Side-chain swaps in a minibinder against a Flavobacterium TonB domain protein

The target is the TonB C-terminal domain-containing protein from Flavobacterium sp. YO12.

Target sequence: MMTTTTSPLRGFFKKTILLPLFTGLVYFLCTKTVAQEAKANNETAPKKGFYAAYYDKTTFKIKNDKGVVVTEKKYKELTPAEKKAVPNLLGGLSSFPTKDEIDAKIEKGGPDTIEIDLYDPKNQKVKKAEGTIYNTNELTEDPTYPGGIEAFYKFVGQNYKTPVTPVDVKLKGKVFITFVVGKDGVLTDFKLLRDVGYGTGDEAIRVLKLSQNWIPGKVNGEPVATMYSLPITIQSEK

Starting binder: MVIRLPSADKFPEYKEGLKRRAAEIVAAGDEDMLEAFIYYVQEQRENYREVGHPLAEELEEFLRELIPLFREFQRRRRRRRR

Predicted starting complex, target first:
Amino acid sequence: MMTTTTSPLRGFFKKTILLPLFTGLVYFLCTKTVAQEAKANNETAPKKGFYAAYYDKTTFKIKNDKGVVVTEKKYKELTPAEKKAVPNLLGGLSSFPTKDEIDAKIEKGGPDTIEIDLYDPKNQKVKKAEGTIYNTNELTEDPTYPGGIEAFYKFVGQNYKTPVTPVDVKLKGKVFITFVVGKDGVLTDFKLLRDVGYGTGDEAIRVLKLSQNWIPGKVNGEPVATMYSLPITIQSEK
Amino acid sequence: MVIRLPSADKFPEYKEGLKRRAAEIVAAGDEDMLEAFIYYVQEQRENYREVGHPLAEELEEFLRELIPLFREFQRRRRRRRR
């Protein structure tokens, strides 16, 4: 997105004319969440969700360090590390699917088997930022690419190599990635949230790893490590 | 590296920050950034779910309200382009 500078977005407080409708939603959310705060303090277990339903019939074959399948698990039995290694199979679903789309996806279900190999280099952990990672809603200033969003997208355009696809496939869409901007501006902990497929997300991460150090996010003037997210538009020349 | 785990007395401030961020993006009319923000919040919900933190449920509730507004924003923008 072209407008991820920290100053312009925060300066829009003066333009509050749209707030009657949205403020009503925000107020409504505030009153509900105060009531749910007391309830949520006792919640310790994961809740069943879309992935448990989608993978209900899937058997996960867990490989050891020699590549040999040593156990079979159902989705609810996977460790957090194993869940992170599950391939992202949500391609072809809209960005914010309706209940009907979700129900249709669950009805079809996932593959019969999936192999999990934590020793595969693709599943190796990304370099982790030091210290505590702040959420974007906790910042007074967002992280910024030097020169702003225009300079960032120019850098991406100069370095992004659109993946090769079958002749009848045209790539068009947005890749959404989270990463950590460290106190030193170094990007780490990359994760694909939405992929267009055909390696477009992995290429976007490769390009992000080439970026110069970012200007870190801040809380009251102090640099902090921040989890951040940006869209990157993909369109093939075909 | 550890994502911040706000104590319960910080939940109101945390949630107010979410609402303020969403309001700023909506006021700017920035559909792509609103979509990115929603994906970001979904990811934070999963991060808090993994460690059993109560904010996961608060984020779920926030998303139940925000996603329909995003869809309406998209529909209104498509109609205006005609």

All structures and effects on binding described here are computed, and none has been tested by experiment.

Following the swap of Glu35 to Trp in the starting binder, our reference for now, the complex shows severely impaired predicted binding. Glu35, in the second helix, hydrogen-bonds to the target's Ser95 and rests against its Phe96 and Phe176. With Trp, no reliable binding arrangement emerges, perhaps because the large ring cannot fit there.

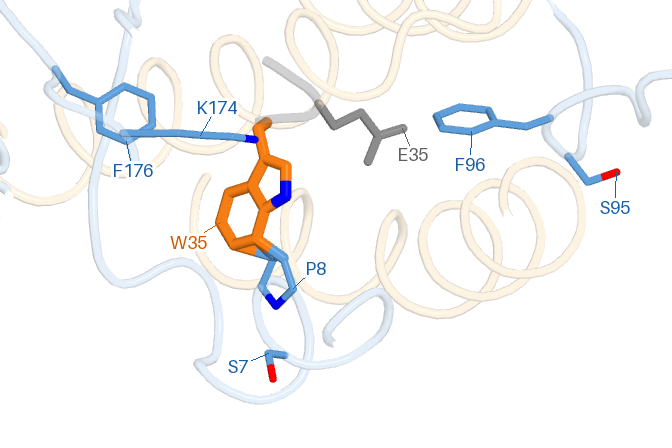
Glu35 to Trp near target Ser95, Phe96 and Phe176, with the old side chain gray, the new one orange and target residues blue. In every panel, a dashed line is a polar contact in that particular model; the text follows the consensus of the predictions, so the two can differ.

So here's the deal with the Glu24 to Lys candidate: it is predicted to bind better. Neither side chain keeps a lasting hold on the target from this spot in the first helix. The charge reverses and the binder repositions, but no direct contact explains the gain. This candidate becomes the reference.

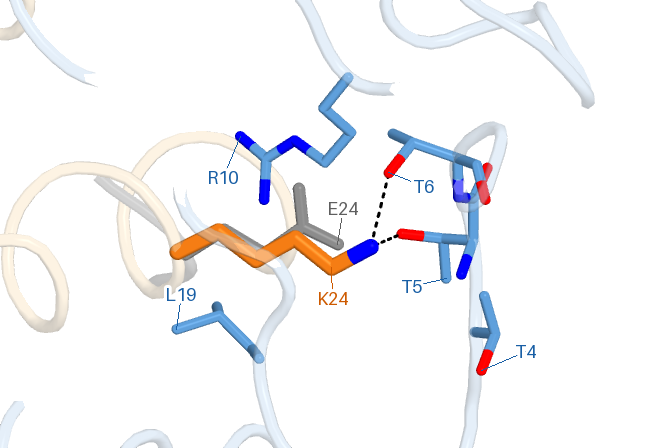
Glu24 to Lys, with target Thr4, Thr5, Thr6, Arg10 and Leu19.

If the binder is given Ile3 to Tyr, it is expected to bind about as before. In the N-terminal loop, Ile3 only grazes target Ile133 and Asn135, whereas Tyr lies against Ile133 and Met227. Binder Ala36 also gains a backbone hydrogen bond to target Ser229, and binder Glu43 reaches Met227. Extra contact brings no clear benefit, so the reference stays.

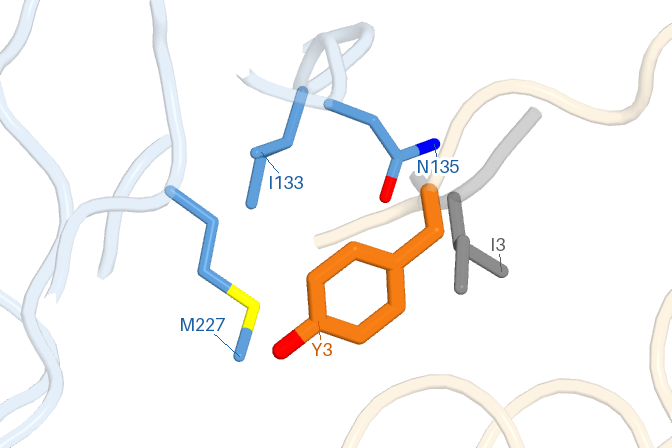
Ile3 to Tyr, with target Ile133, Asn135 and Met227.

Following Val2 to Met, Glu35 to Asp and Ala36 to Val, modelled binding is much weaker. Met2 keeps the backbone bond to target Ile133. The shorter Asp35 loses the hydrogen bond to target Ser95 and the salt bridge that the reference makes to target Lys174. Val36 adds target Ser229 and Leu230 to its neighbors Phe176 and Pro231, while binder Gln44 loses its bond to target Asn135. Short reach or crowding could be responsible, but the swaps cannot be separated.

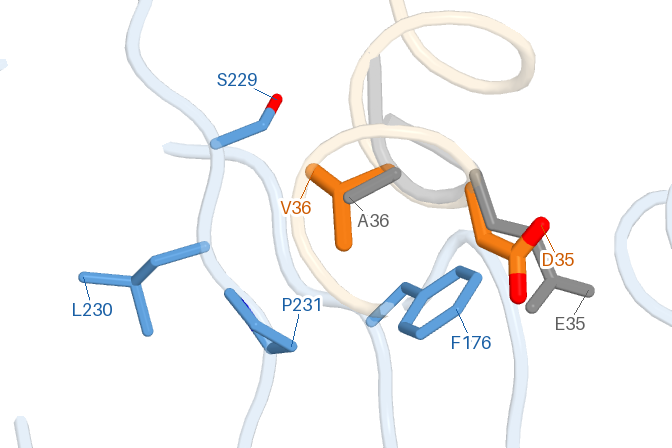
Ala36 to Val and Glu35 to Asp, with target Phe176, Ser229, Leu230 and Pro231.

Here's the deal with Pro6 to Ala: the candidate is expected to bind far worse. Pro6 merely brushes target Glu138, yet without it the binder finds no dependable placement. Proline restricts the backbone, so it may hold the N-terminal loop in a shape that suits the target.

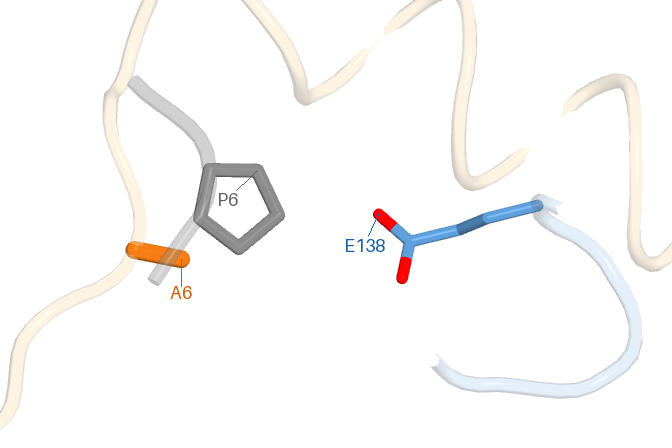
Pro6 to Ala, with target Glu138.

If the binder is given Tyr39 to Gln, Arg45 to Lys and Glu72 to Ala, it is predicted to bind much worse. Of these, only Tyr39 engages the target, hydrogen-bonding to Ser95 and Arg194 and lying against Phe176 and Arg194. The candidate has no trustworthy docked structure. Losing the aromatic ring is a plausible cause, though that swap is not tested alone.

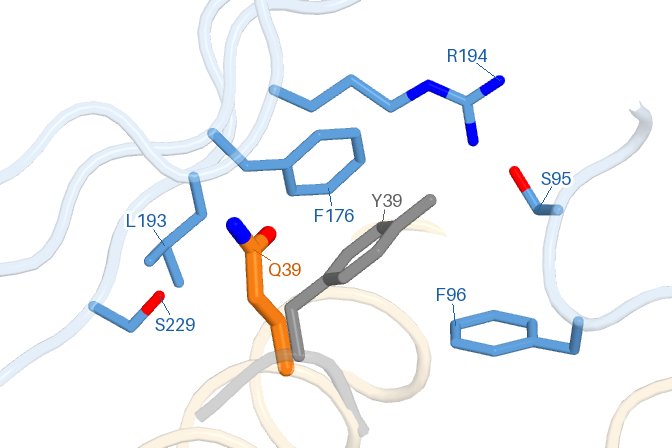
Tyr39 to Gln, with target Ser95, Phe176 and Arg194.

Following Met1 to Val, Arg21 to Gln and Glu35 to Asp, predicted binding drops sharply. In the reference, Met1 touches target Ile133, and Arg21, in the first helix, hydrogen-bonds to target Thr136 and pairs with Asp142. Neutral Gln cannot form that salt bridge, and Asp35 again shortens an interface side chain. The complex is too uncertain to show which matters more.

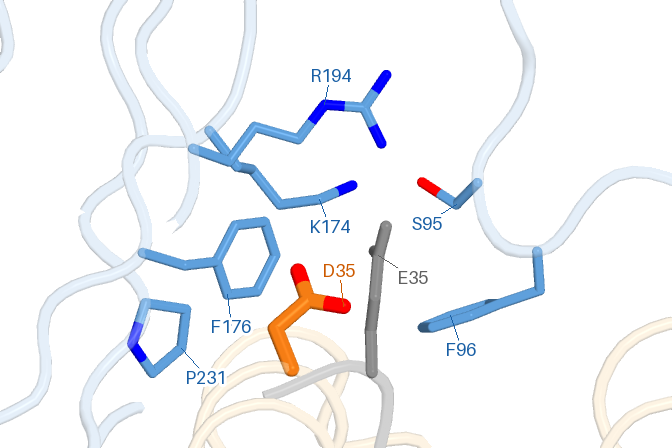
Glu35 to Asp, with target Ser95, Lys174, Phe176 and Arg194.

So here's the deal with the Tyr48 to Leu candidate: its computed binding is weaker. Tyr48, in the second helix, hydrogen-bonds to target Asn135. Leu has no polar group to offer and loses touch with the target, which probably explains the decline. Binder Arg4 gains a backbone bond to Asn135 as the binder moves, but this apparently does not compensate.

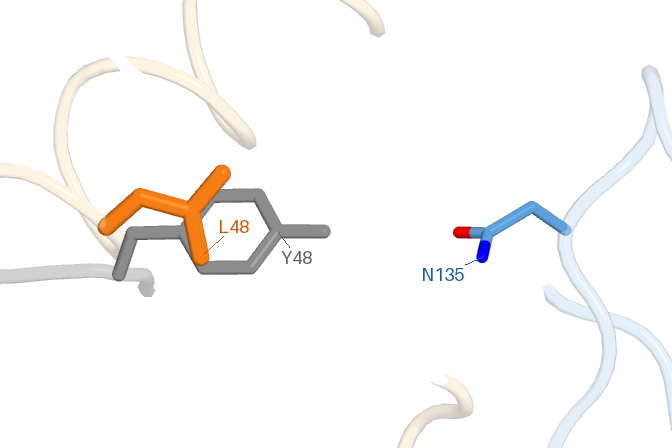
Tyr48 to Leu, with target Asn135.

Given Arg20 to Leu, Glu35 to Asp and Arg64 to Glu, the binder is expected to bind far worse. Positions 20 and 64 have little or no target contact. Asp35 gives up target Ser95 and Lys174 and forms a salt bridge with Arg194 instead, while the bonds from binder Tyr39 to Arg194 and from binder Gln44 to target Asn135 disappear. Asp35 keeps turning up in poor candidates, suggesting that length matters here, although it always has company.

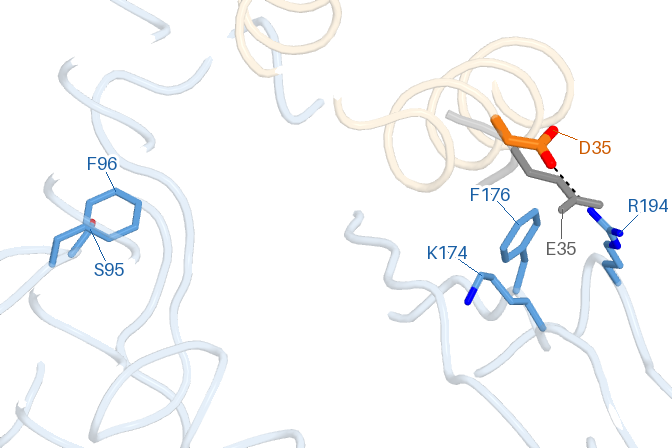
Glu35 to Asp, with target Ser95, Lys174, Phe176 and Arg194.

Following Glu16 to Asp, Leu18 to Thr and Asp32 to Glu, the complex shows greatly impaired predicted binding. Glu16 makes no regular contact, but Leu18 leans on target Asn137, and Asp32 sits against target Pro231 and forms a salt bridge with Lys174. No convincing complex remains. Keeping a charge may not preserve its geometry, though the smaller, polar Thr18 could equally be at fault.

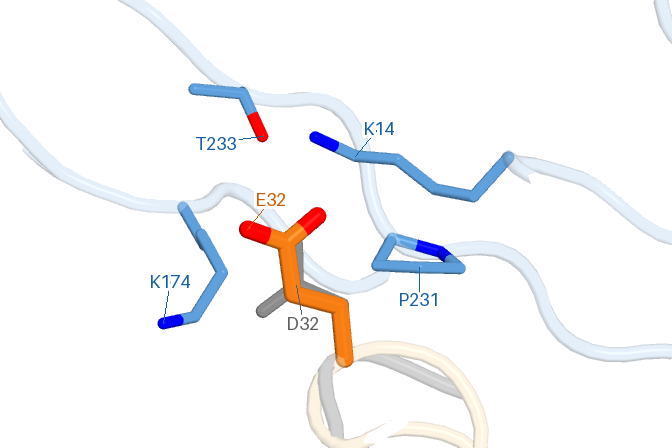
Asp32 to Glu, with target Lys174, Pro231 and Thr233.

Here's the deal with Ala22 to Val, Ile67 to Met and Phe70 to Tyr: together they are predicted to weaken binding. Position 22 stays clear of the target. In the third helix, Ile67 and Phe70 make hydrophobic contact with target Phe96, and neither replacement does. The bond from binder Gln44 to target Asn135 also goes, so the harm may extend beyond the swapped sites.

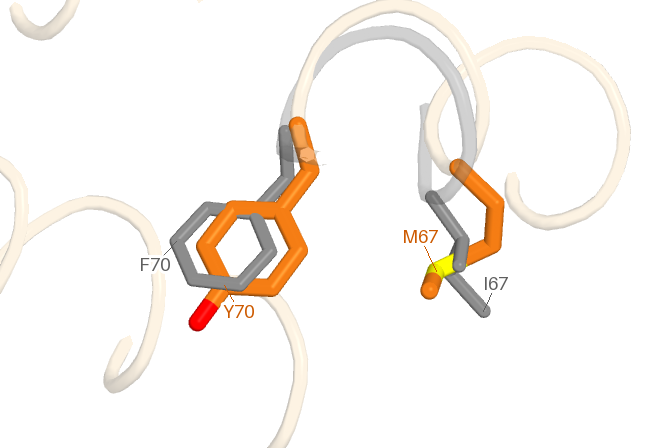
Ile67 to Met and Phe70 to Tyr, with no target residue near enough to draw.

If the binder is given Val2 to Gly, Ile3 to Tyr and Tyr14 to Phe, it is predicted to bind better. Gly2 retains the backbone bond to target Ile133, which needs no side chain, and Tyr3 again meets Ile133 and Met227. Phe14 gives up Tyr's hydrogen bond to target Asn135 but still lies against Asn135, Asn137 and Glu138, keeping a backbone bond to Asn137. Binder Ala36 and Glu43 gain the contacts seen with Tyr3 alone, and binder Tyr39 loses its bond to target Arg194. Since Tyr3 alone made little difference, the gain presumably involves the other swaps or the combination. All three enter the new reference.

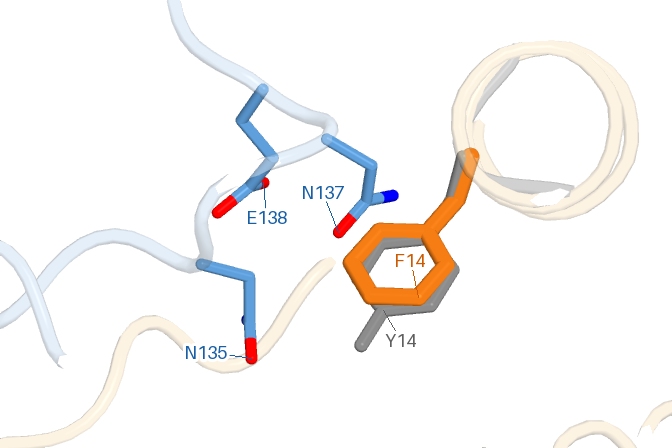
Tyr14 to Phe, with target Asn135, Asn137 and Glu138.

Following Leu18 to Tyr, modelled binding is impaired. Tyr keeps Leu's contact with target Asn137 and adds hydrogen bonds to it and to Asn135. However, binder Tyr40 and Gln44 both lose their bonds to Asn135. The larger side chain seems to make its own bonds at the expense of a more useful network.

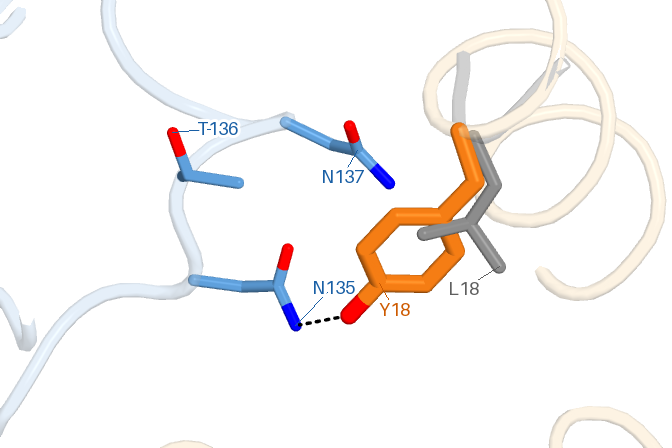
Leu18 to Tyr, with target Asn135, Thr136 and Asn137.

So here's the deal with the Ala28 to Lys candidate: it is expected to bind about the same. Neither residue engages the target from this first-helix position, so the added charge has no evident partner there. The swap is not kept.

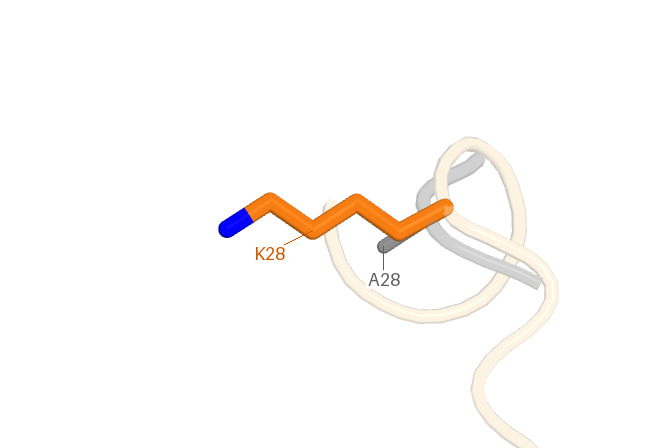
Ala28 to Lys, with no target residue near enough to draw.

If the binder is given Leu18 to Ile, Gln44 to Asn and Arg45 to Val, it is predicted to bind much worse. Ile18 only skims target Asn137, and position 45 remains out of contact. Gln44 bonds to target Asn135 and rests on Met227, but Asn, one carbon shorter, scarcely reaches either. Lost reach is a reasonable explanation, though Val and Ile also suit helices less well than the residues they replace.

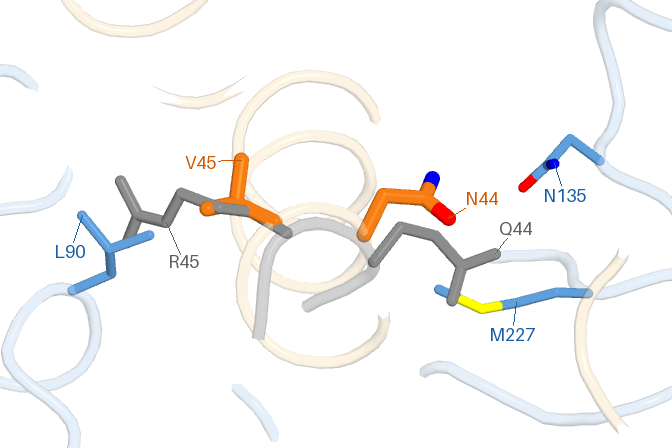
Gln44 to Asn and Arg45 to Val, with target Leu90, Asn135 and Met227.

Following Ile25 to Leu, Phe37 to Glu and Glu43 to Tyr, predicted binding falls steeply. Position 25 stays off the target, and position 37 only grazes target Thr136. Tyr43 keeps contact with target Lys191, Leu193 and Met227 and adds Thr178, but sacrifices the salt bridge to Lys191. Binder Ala36 and Tyr40 lose contacts too. The missing ion pair may matter, or a charge replacing Phe37 may disturb the binder's own packing.

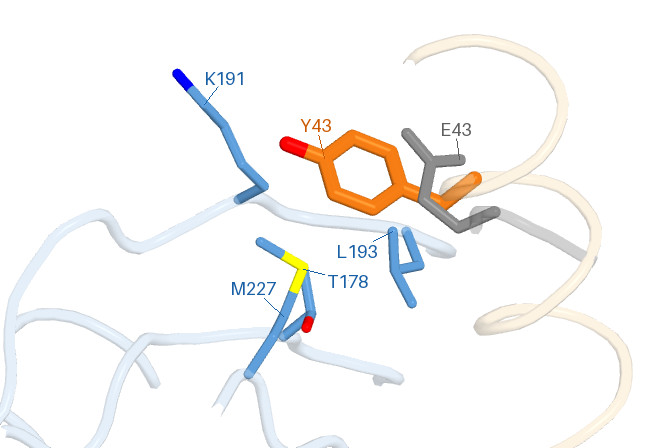
Glu43 to Tyr, with target Thr178, Lys191, Leu193 and Met227.

Here's the deal with Arg76 to Val: computed binding hardly changes. This third-helix position has no persistent target contact before or after, so removing its charge seems to cost little. The reference stands.

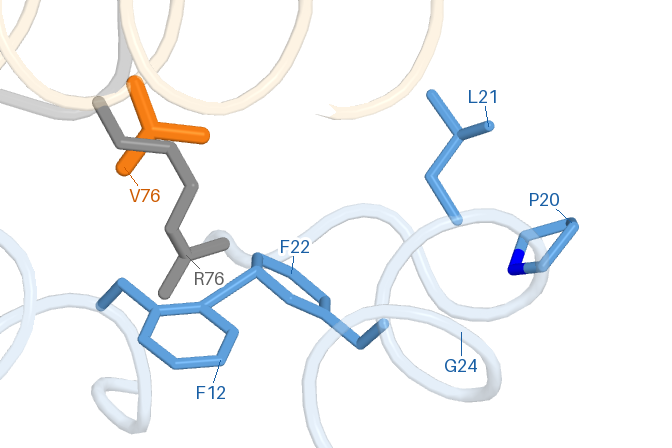
Arg76 to Val, with target Phe12, Pro20, Leu21 and Phe22.

If the binder is given Glu61 to Leu, it is expected to bind much as before. Also in the third helix, neither side chain engages the target, so the added hydrophobic surface goes unused there. The swap is not kept.

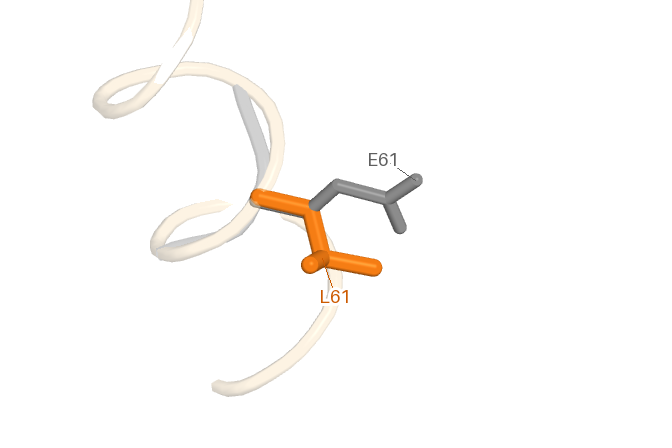
Glu61 to Leu, with no target residue near enough to draw.

The best design overall carries Val2 to Gly, Ile3 to Tyr, Tyr14 to Phe and Glu24 to Lys. It is predicted to bind far better than the starting binder, with a confidently modelled interface.

Final binder: MGYRLPSADKFPEFKEGLKRRAAKIVAAGDEDMLEAFIYYVQEQRENYREVGHPLAEELEEFLRELIPLFREFQRRRRRRRR

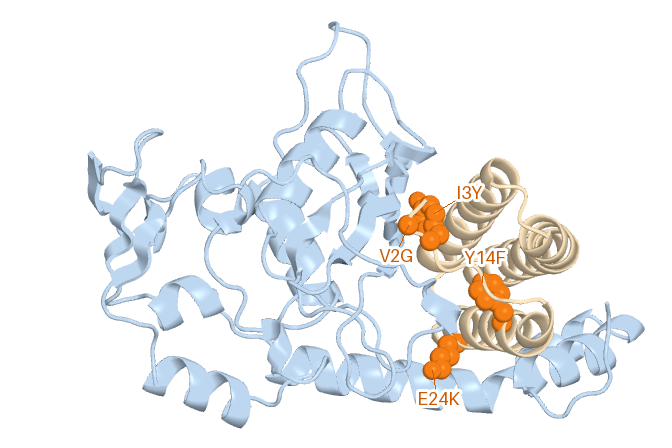
The final complex, with the target pale blue, the binder pale orange and side chains that differ from the start as orange spheres.

The predictions favor a binder that engages the target loop from Ile133 to Asn135 and the residues just beyond it. Binder positions 2 and 4 supply backbone bonds to Ile133, with Pro6 probably shaping their loop. Tyr40, Gln44 and Tyr48 offer polar groups long enough to reach target Asn135, while Phe14 and Leu18 cover Asn137. Lys is favored over Glu at binder position 24, for reasons the contacts do not reveal.

Against the target's strands, the favored binder places a small Ala36 and an aromatic Tyr39 on Phe176, with Glu35 alongside. Its Arg4, Arg21, Asp32 and Glu43 meet opposite charges at target Glu138, Asp142, Lys174 and Lys191. Many of these preferences rest on retained contacts or grouped swaps, so they remain tentative.

The clearest things to avoid, according to the predictions, are Trp at binder position 35, Ala at 6, Leu at 48 and Tyr at 18. Shortening Glu35 or Gln44 also looks risky, and added contacts are a poor trade when they disturb the hydrogen bonds around target Asn135.